A phenylalanine near the end of a helix, just before a short loop, was the only aromatic residue in a site otherwise made mostly of small, aliphatic and charged residues. The site belonged to an Rpn family recombination-promoting nuclease/putative transposase from Shimazuella soli, and the binder was a 66-residue helical miniprotein. All structures and outcomes here were model predictions, and experiments might show something different.

Target sequence: MSMDKPELKKEMAALEYLSQDEEARMLYEMRMKALMDERSALATAEKRGEEKGIEKGKIEAIQNMLKFGVSISVLAKANNLTEEEVLKIKESMK

Starting binder sequence: SEEEELEELLRGLSRAIREYKRKVEEARRRGSPQLPHLQFQYNIYQRAYQVLVEELQEARERERRQ

The two are predicted to dock like this:
Amino acid sequence: MSMDKPELKKEMAALEYLSQDEEARMLYEMRMKALMDERSALATAEKRGEEKGIEKGKIEAIQNMLKFGVSISVLAKANNLTEEEVLKIKESMK
Amino acid sequence: SEEEELEELLRGLSRAIREYKRKVEEARRRGSPQLPHLQFQYNIYQRAYQVLVEELQEARERERRQ
């Protein structure tokens, strides 16, 4: 479904209004979807020989989240990296 | 407070995730060679979001015990 900007704004505002129970269900669904998408993308990348682009995309995402204010600790935990490895990625952002 | 800071981060990250979700769906529809790249960016944002949700839940638990 293609949504224009006013509909997207309403959807984001509704998300902020969600109850704690609805938040828990949405987070679970997002987590399960992310796990399945990751497995599918890994299989596809190996099949196409596109692993270099995946690694670059991973580094860029970590860098963007550091700029957004996500801590090194959170990013290390989320990616099964050491804090030193995430710090190295942060330092490469020049 | 810690809870308020985590909630603000989660709201901002949720917005970024939705933008990436849209890009992934468009790339899939077009058969774009960028699909694996976009998919991994989306997945990494999702993993960070989940870690922050766990931290928020722990912060809420600490406040209930006070």
């Amino acid at each position: 479904m293609s949504m224009d900007k006013p509909e997207l704004k309403k959807e984001m505002a509704a998300l902020e209004y969600l109850s704690q129970d609805e938040e828990a269900r949405m987070l679970y669904e997002m987590r399960m979807k992310a796990l399945m998408d990751e497995r599918s993308a890994l299989a596809t990348a190996e099949k196409r020989g596109e692993e270099k682009g995946i690694e670059k995309g991973k580094i860029e995402a970590i860098q963007n989240m550091l700029k957004f204010g996500v801590s090194i600790s959170v990013l290390a935990k989320a990616n099964n990296l050491t804090e030193e490895e995430v710090l190295k990625i942060k330092e490469s952002m020049k | 407070s810690e809870e308020e800071e985590l909630e603000e981060l989660l709201r901002g990250l949720s917005r970024a995730i939705r933008e990436y979700k849209r890009k992934v769906e468009e790339a899939r529809r077009r058969g774009s060679p960028q699909l694996p790249h976009l998919q991994f960016q989306y997945n990494i944002y999702q993993r960070a979001y989940q870690v922050l949700v766990e931290e928020l839940q722990e912060a809420r638990e600490r406040e209930r015990r006070q």

In the starting model, the binder's first helix laid Leu9 and Leu13 against that phenylalanine, the target's Phe68. Its second helix ran past the target's Gly57, Ala61 and Met65 toward Val74 and Ala78. Each variant was built on the best design so far, called the parent, and every substitution was in the binder.

## Variant 1: position 13

Tryptophan in place of Leu13 was predicted to bind worse than the parent. The leucine had packed against the target's Met65 and Phe68, whereas the variant could not be placed reliably. The large indole may have been a poor fit where a compact, branched side chain had sat.

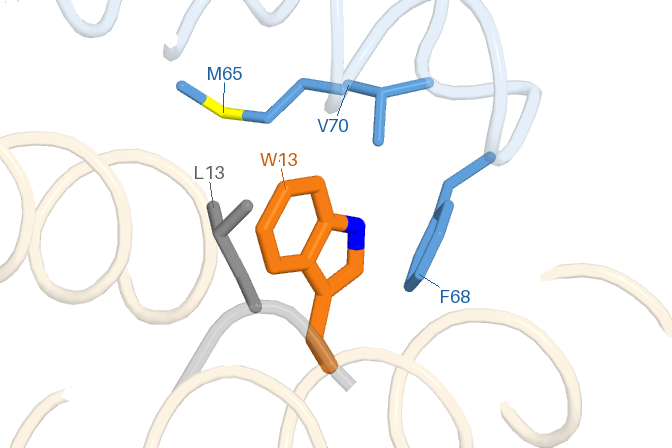
Tryptophan in place of Leu13 near the target's Met65, Phe68 and Val70, with the old side chain gray, the new one orange and target residues blue. Each close-up shows one of several predicted models, with close polar atoms joined by dashes; the text goes by what most predictions agree on, which may be fewer bonds.

## Variant 2: position 55

The variant with tryptophan in place of Glu55 was expected to bind less tightly than the parent. The glutamate, on the second helix, had only grazed the target's Val74. A rigid ring may have suited this edge position less than a flexible polar chain, although the pose was too uncertain to tell.

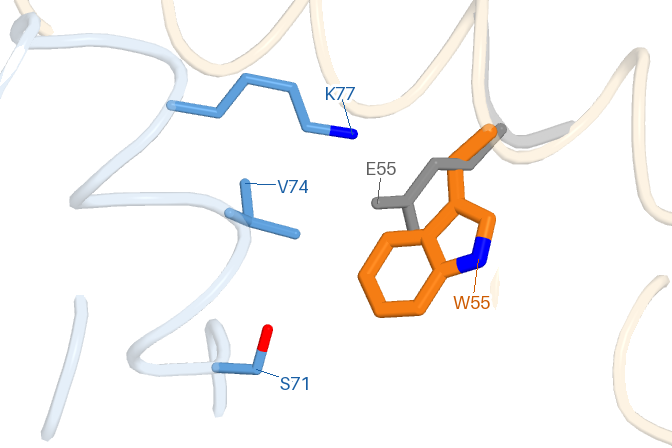
Tryptophan in place of Glu55, overlaid on the parent's pose, near the target's Ser71, Val74 and Lys77.

## Variant 3: positions 37 and 40

Swapped into the parent, asparagine in place of His37 and tryptophan in place of Phe40 left predicted binding about the same. His37 had hydrogen-bonded to the backbone of the target's Gly53, and Phe40 had packed on the target's Glu38, Leu42 and Ile54. Both replacements kept a similar chemical character, but their contacts were uncertain and neither was kept.

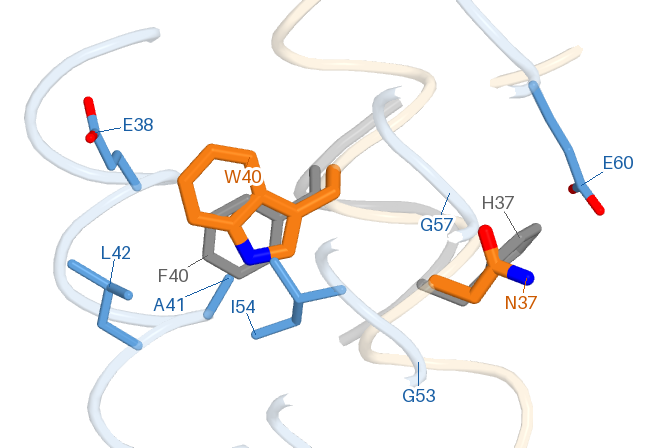
Tryptophan in place of Phe40 and asparagine in place of His37, near the target's Glu38, Leu42, Gly53 and Ile54.

## Variant 4: positions 13, 40 and 43

For tyrosine in place of Leu13, proline in place of Phe40 and leucine in place of Asn43, the prediction was worse binding. Two packing residues changed along with Asn43, which had only brushed the target's Ala34 and Glu38. Proline tends to disrupt a helix, but no dependable pose emerged and the blame could not be divided.

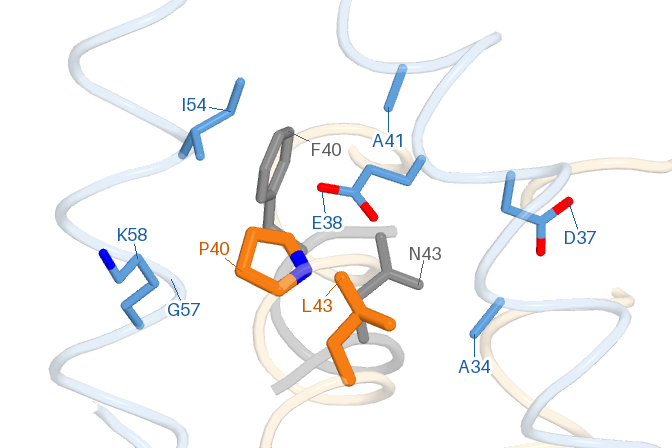
Proline in place of Phe40 and leucine in place of Asn43, near the target's Ala34, Glu38 and Ile54.

## Variant 5: position 13

With phenylalanine in place of Leu13, the binder was expected to hold the target less tightly than the parent did. No trustworthy arrangement replaced the leucine's packing on the target's Met65 and Phe68. Taken with the tryptophan result, this suggested that shape mattered here as well as hydrophobicity.

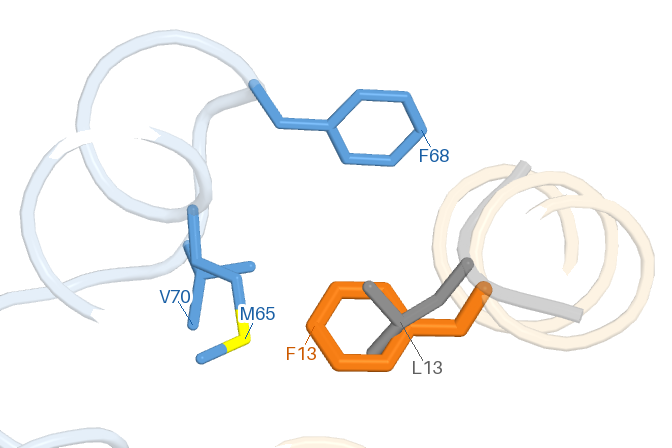
Phenylalanine in place of Leu13, overlaid on the parent's pose, near the target's Met65, Phe68 and Val70.

## Variant 6: positions 13, 34 and 43

Introducing alanine in place of Leu13, glutamate in place of Gln34 and lysine in place of Asn43 impaired predicted binding. Gln34 had made no steady contact, and Asn43 very little. Alanine's shorter reach toward the target's Met65 and Phe68 was a plausible cause, though the two added charges could have contributed and the pose was unresolved.

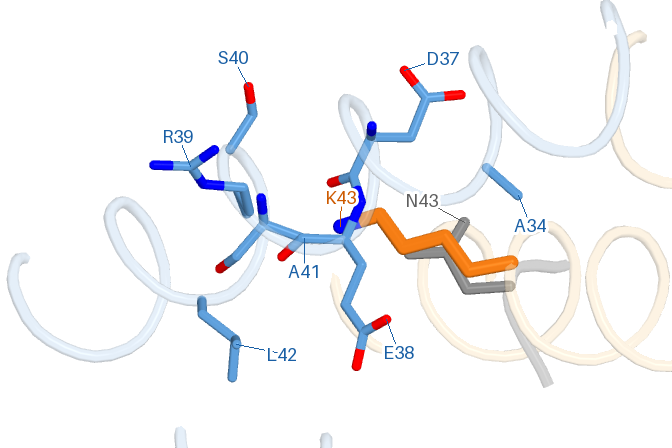
Lysine in place of Asn43, overlaid on the parent's pose, near the target's Ala34, Asp37 and Glu38.

## Variant 7: positions 45 and 48

Glutamine in place of Tyr45 with lysine in place of Ala48 came out worse in the prediction. Both original residues had packed on the target's Met65, and the tyrosine also on its Ala61. The variant's placement was uncertain, but losing the ring and adding a long, charged chain probably suited this nonpolar patch poorly.

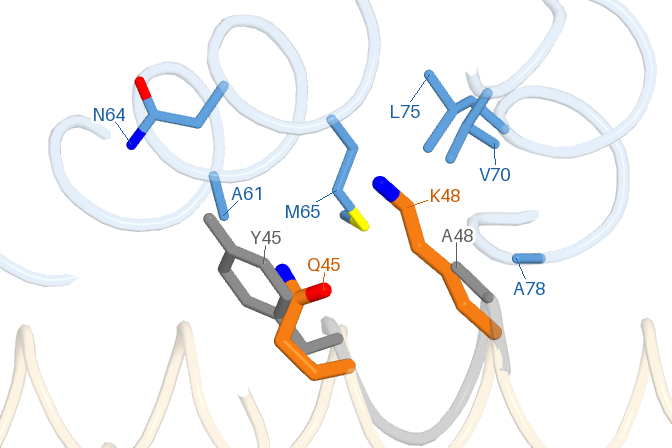
Lysine in place of Ala48 and glutamine in place of Tyr45, overlaid on the parent's pose, near the target's Ala61, Asn64 and Met65.

## Variant 8: position 17

The variant with leucine in place of Ile17 was expected to bind about as well as the parent. This first-helix residue had scarcely reached the target's Met30, so exchanging isomers probably put little at stake. The leucine's contacts could not be established, and the starting design remained the parent.

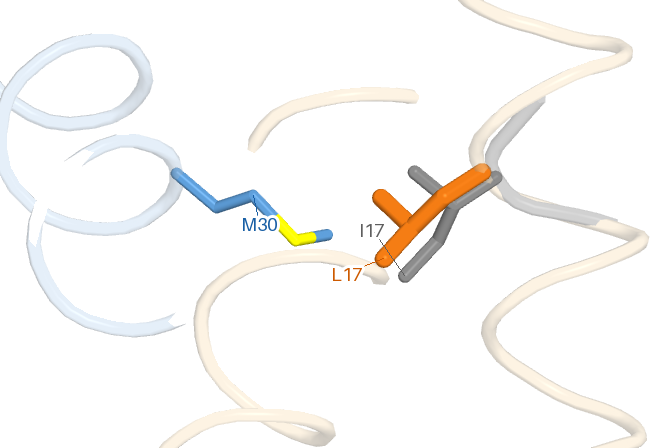
Leucine in place of Ile17, overlaid on the parent's pose, near the target's Met30.

## Variant 9: positions 12, 37 and 41

Together, lysine in place of Gly12, threonine in place of His37 and alanine in place of Gln41 boosted predicted binding. Lys12 packed on the target's Phe68, which the glycine had hardly touched. Thr37 kept the hydrogen bond to the backbone of the target's Gly53 and packed there instead of on Gly57. The new alanine only skimmed the target's Gly57 and Ala61, where the glutamine had packed on Gly57.

Smaller side chains may have suited this glycine-rich face, and lysine also favors a helix more than glycine does. No substitution could be credited alone, and all three were carried into the new parent.

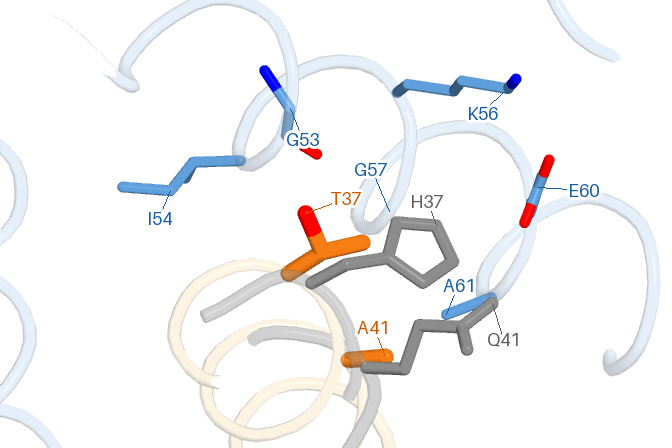
Threonine in place of His37 and alanine in place of Gln41, near the target's Gly53, Gly57 and Ala61.

## Variant 10: position 52

For lysine in place of Leu52, the predicted result was far worse binding. The leucine had packed on the target's Val74, and the variant had no reliable pose. Pressing a charged group against a nonpolar surface probably cost more than the lysine's carbon chain could repay.

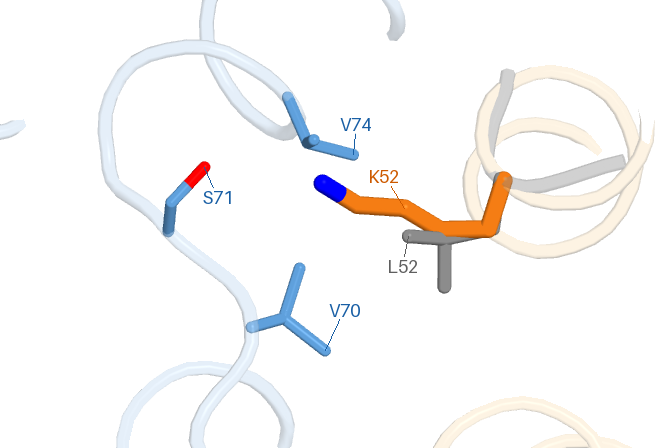
Lysine in place of Leu52, overlaid on the parent's pose, near the target's Val70, Ser71 and Val74.

## Variant 11: position 37

With isoleucine in place of Thr37, the binder was expected to match the parent's binding, roughly. The hydrogen bond to the target's Gly53 disappeared, while packing extended from Gly53 to Ile54. The pose shifted and the binder's Pro36 lost its own contact with Ile54. Gains and losses seemed to balance, and threonine stayed.

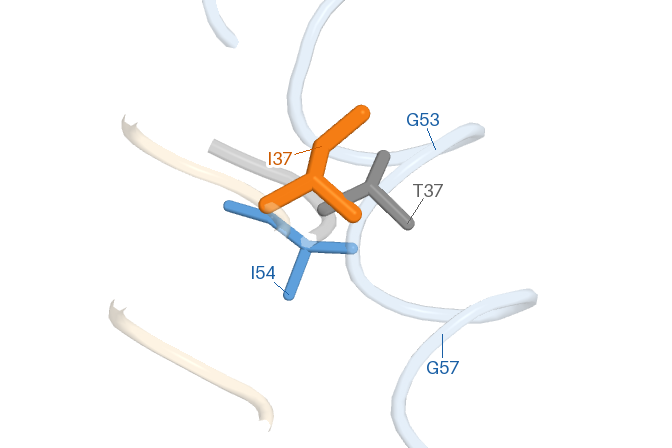
Isoleucine in place of Thr37, near the target's Gly53, Ile54 and Gly57.

## Variant 12: positions 28, 39 and 56

Placing asparagine at Arg28, methionine at Gln39 and isoleucine at Leu56 severely impaired predicted binding. Only Gln39 had made a steady contact, with the target's Ala41, and the variant could not be positioned with confidence. The contacts did not explain so large a loss, though asparagine and isoleucine both favor helices less than the residues they replaced.

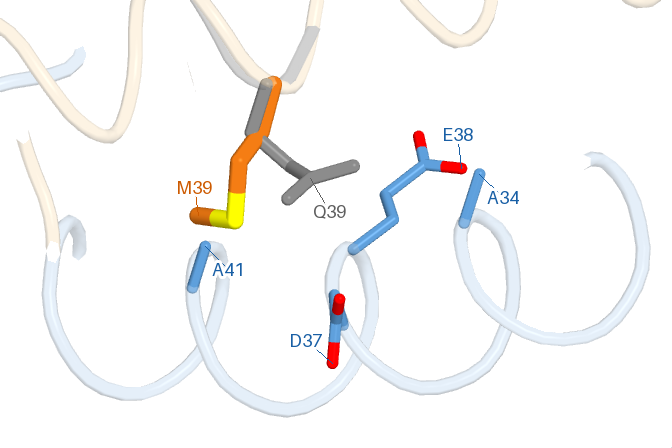
Methionine in place of Gln39, overlaid on the parent's pose, near the target's Asp37, Glu38 and Ala41.

## Variant 13: position 51

Asparagine in place of Val51 was computed to bind far worse. The valine had nestled against the target's Val74, Lys77 and Ala78, and no clear pose survived its removal. Asparagine is similar in size but polar, which suggested that this spot needed a nonpolar side chain.

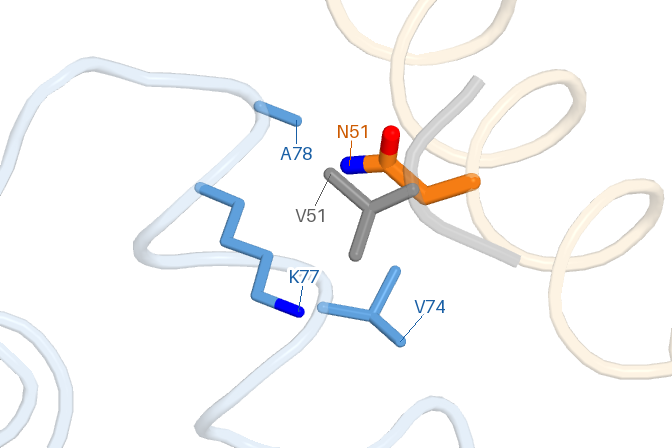
Asparagine in place of Val51, near the target's Val74, Lys77 and Ala78.

## Variant 14: positions 9 and 12

The variant with arginine in place of Leu9 and glycine in place of Lys12 was expected to bind far less tightly than the parent. Leu9 had packed on the target's loop at Gly69 and Val70, and Lys12 on its Phe68. Either substitution might have loosened the first helix's hold, and the uncertain pose did not separate them.

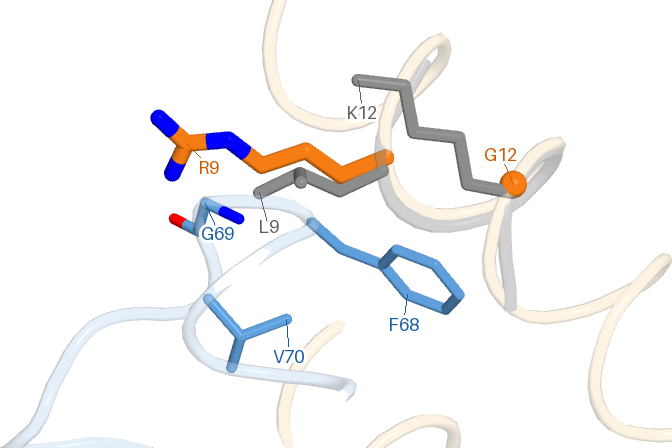
Arginine in place of Leu9 and glycine in place of Lys12, overlaid on the parent's pose, near the target's Phe68, Gly69 and Val70.

## Variant 15: positions 36 and 44

Added to the parent, alanine in place of Pro36 and phenylalanine in place of Ile44 made little difference to predicted binding. Ala36 packed on the target's Ile54, as the proline had. Ile44 had lain against the target's Lys58 and Ala61, whereas the ring reached Ala61, Ile62, Met65, Leu75, Ala78 and Asn79. The wider contact brought the pair no evident advantage, and neither was kept.

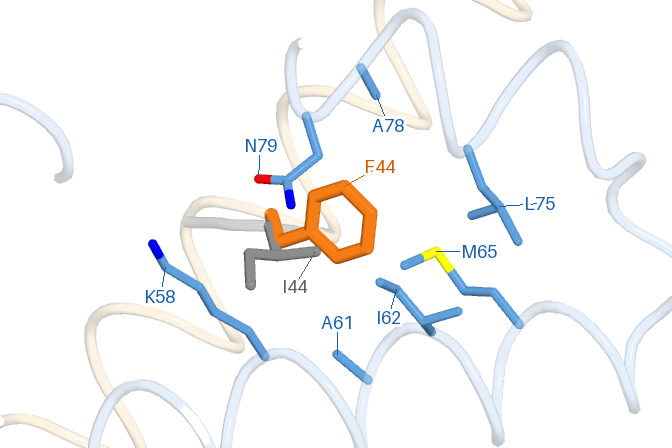
Phenylalanine in place of Ile44, near the target's Ala61, Ile62, Met65, Leu75 and Ala78.

## Variant 16: position 44

For threonine in place of Ile44, the prediction was far better binding. Threonine kept the packing on the target's Ala61 but lost Lys58, and the pose shifted. The binder's Phe40 now packed on the target's Ala41, the binder's Ala41 on the target's Gly57, and the binder's Gln57 hydrogen-bonded to the target's Glu23. The binder's Pro36 left the target's Ile54, and its Arg47 lost a hydrogen bond to the backbone of the target's Ala78.

The threonine's own contacts did not explain the gain, but its smaller size may have let the helix seat more favorably. This variant became the parent.

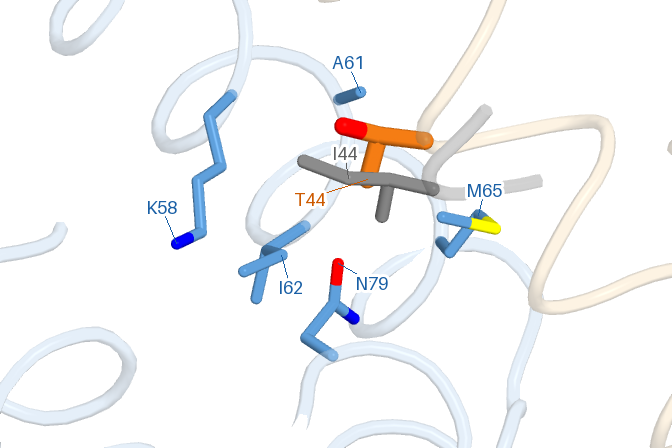
Threonine in place of Ile44, near the target's Lys58, Ala61 and Met65.

## Variant 17: positions 13 and 46

With tyrosine in place of Leu13 and isoleucine in place of Gln46, the binder was expected to bind far less tightly than the parent. Tyr13 kept the target's Met65 but traded Phe68 for Val70. Ile46 packed on the target's Arg31, where the glutamine had grazed Met30. The binder's Tyr49 gained the target's Leu27, while its Leu9 lost the target's Gly69 and its Gln57 lost the bond to Glu23. The loss fitted the earlier results with rings at position 13, though Ile46 may have shared the blame.

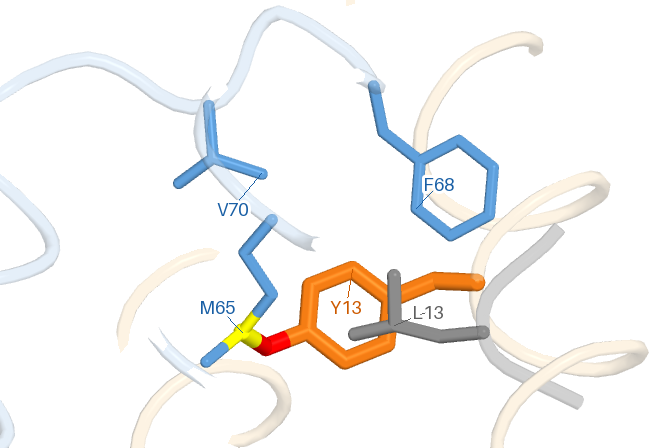
Tyrosine in place of Leu13, near the target's Met65, Phe68 and Val70.

## Variant 18: positions 40 and 55

Swapped into the parent, glycine in place of Phe40 and lysine in place of Glu55 improved predicted binding. The ring had packed on the target's Glu38, Ala41, Leu42 and Ile54, while glycine only brushed Ile54, Gly57 and Lys58. Lys55 packed on the target's Val74, which the glutamate had merely skimmed.

As the pose shifted, the binder's Pro36 met the target's Gly53, and its Arg47 exchanged a salt bridge with the target's Glu38 for the backbone hydrogen bond to Ala78. The binder's Gln39 and Gln50 lost the target's Ala41 and Leu27, respectively. Removing the ring may have let the helix settle, or the lysine's flexible chain may have supplied the gain. Both substitutions were kept.

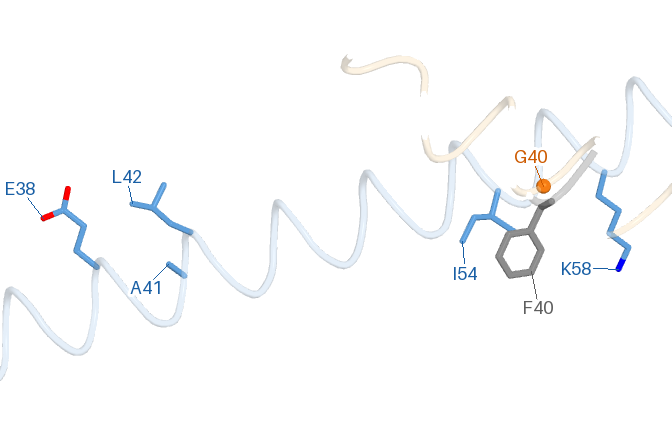
Glycine in place of Phe40, near the target's Glu38, Leu42, Ile54 and Lys58.

## What the predictions favored

Variant 18 was the best design overall, with a confidently modelled interface and far better predicted binding than the start. It carried Lys12, Thr37, Gly40, Ala41, Thr44 and Lys55.

Final binder sequence: SEEEELEELLRKLSRAIREYKRKVEEARRRGSPQLPTLQGAYNTYQRAYQVLVEKLQEARERERRQ

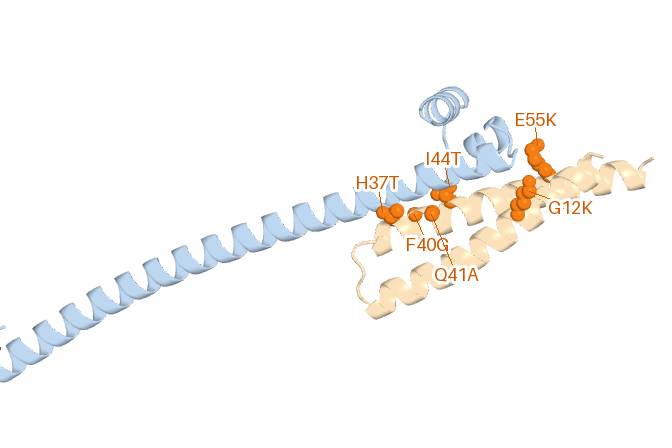
The final complex, with the target pale blue, the binder pale orange and the side chains that differ from the start as orange spheres.

The predictions favored nonpolar cover for the target's Met65, Phe68 and adjoining loop, supplied by the binder's Leu9, Leu13, Tyr45 and Ala48, with Lys12 alongside. Every variant that replaced Leu13 fared worse. Around the target's Val74 and Ala78, they favored the binder's aliphatic Val51 and Leu52.

Along the target's Gly53, Gly57 and Ala61, they favored small binder residues at 37, 40, 41 and 44, although only Thr44 showed a benefit on its own. Polar contacts completed the final model: the binder's Thr37 bonded to the target's Gly53, Tyr45 to Asn64, and Arg47 to Ala78 and Asn79, while the binder's Glu54 formed a salt bridge with the target's Lys77.

The clearest things to avoid were aromatic rings at binder position 13, tryptophan at 55, and polar or charged replacements at 51 and 52. Charges at 9 and 48 were also suspect, though never tested alone.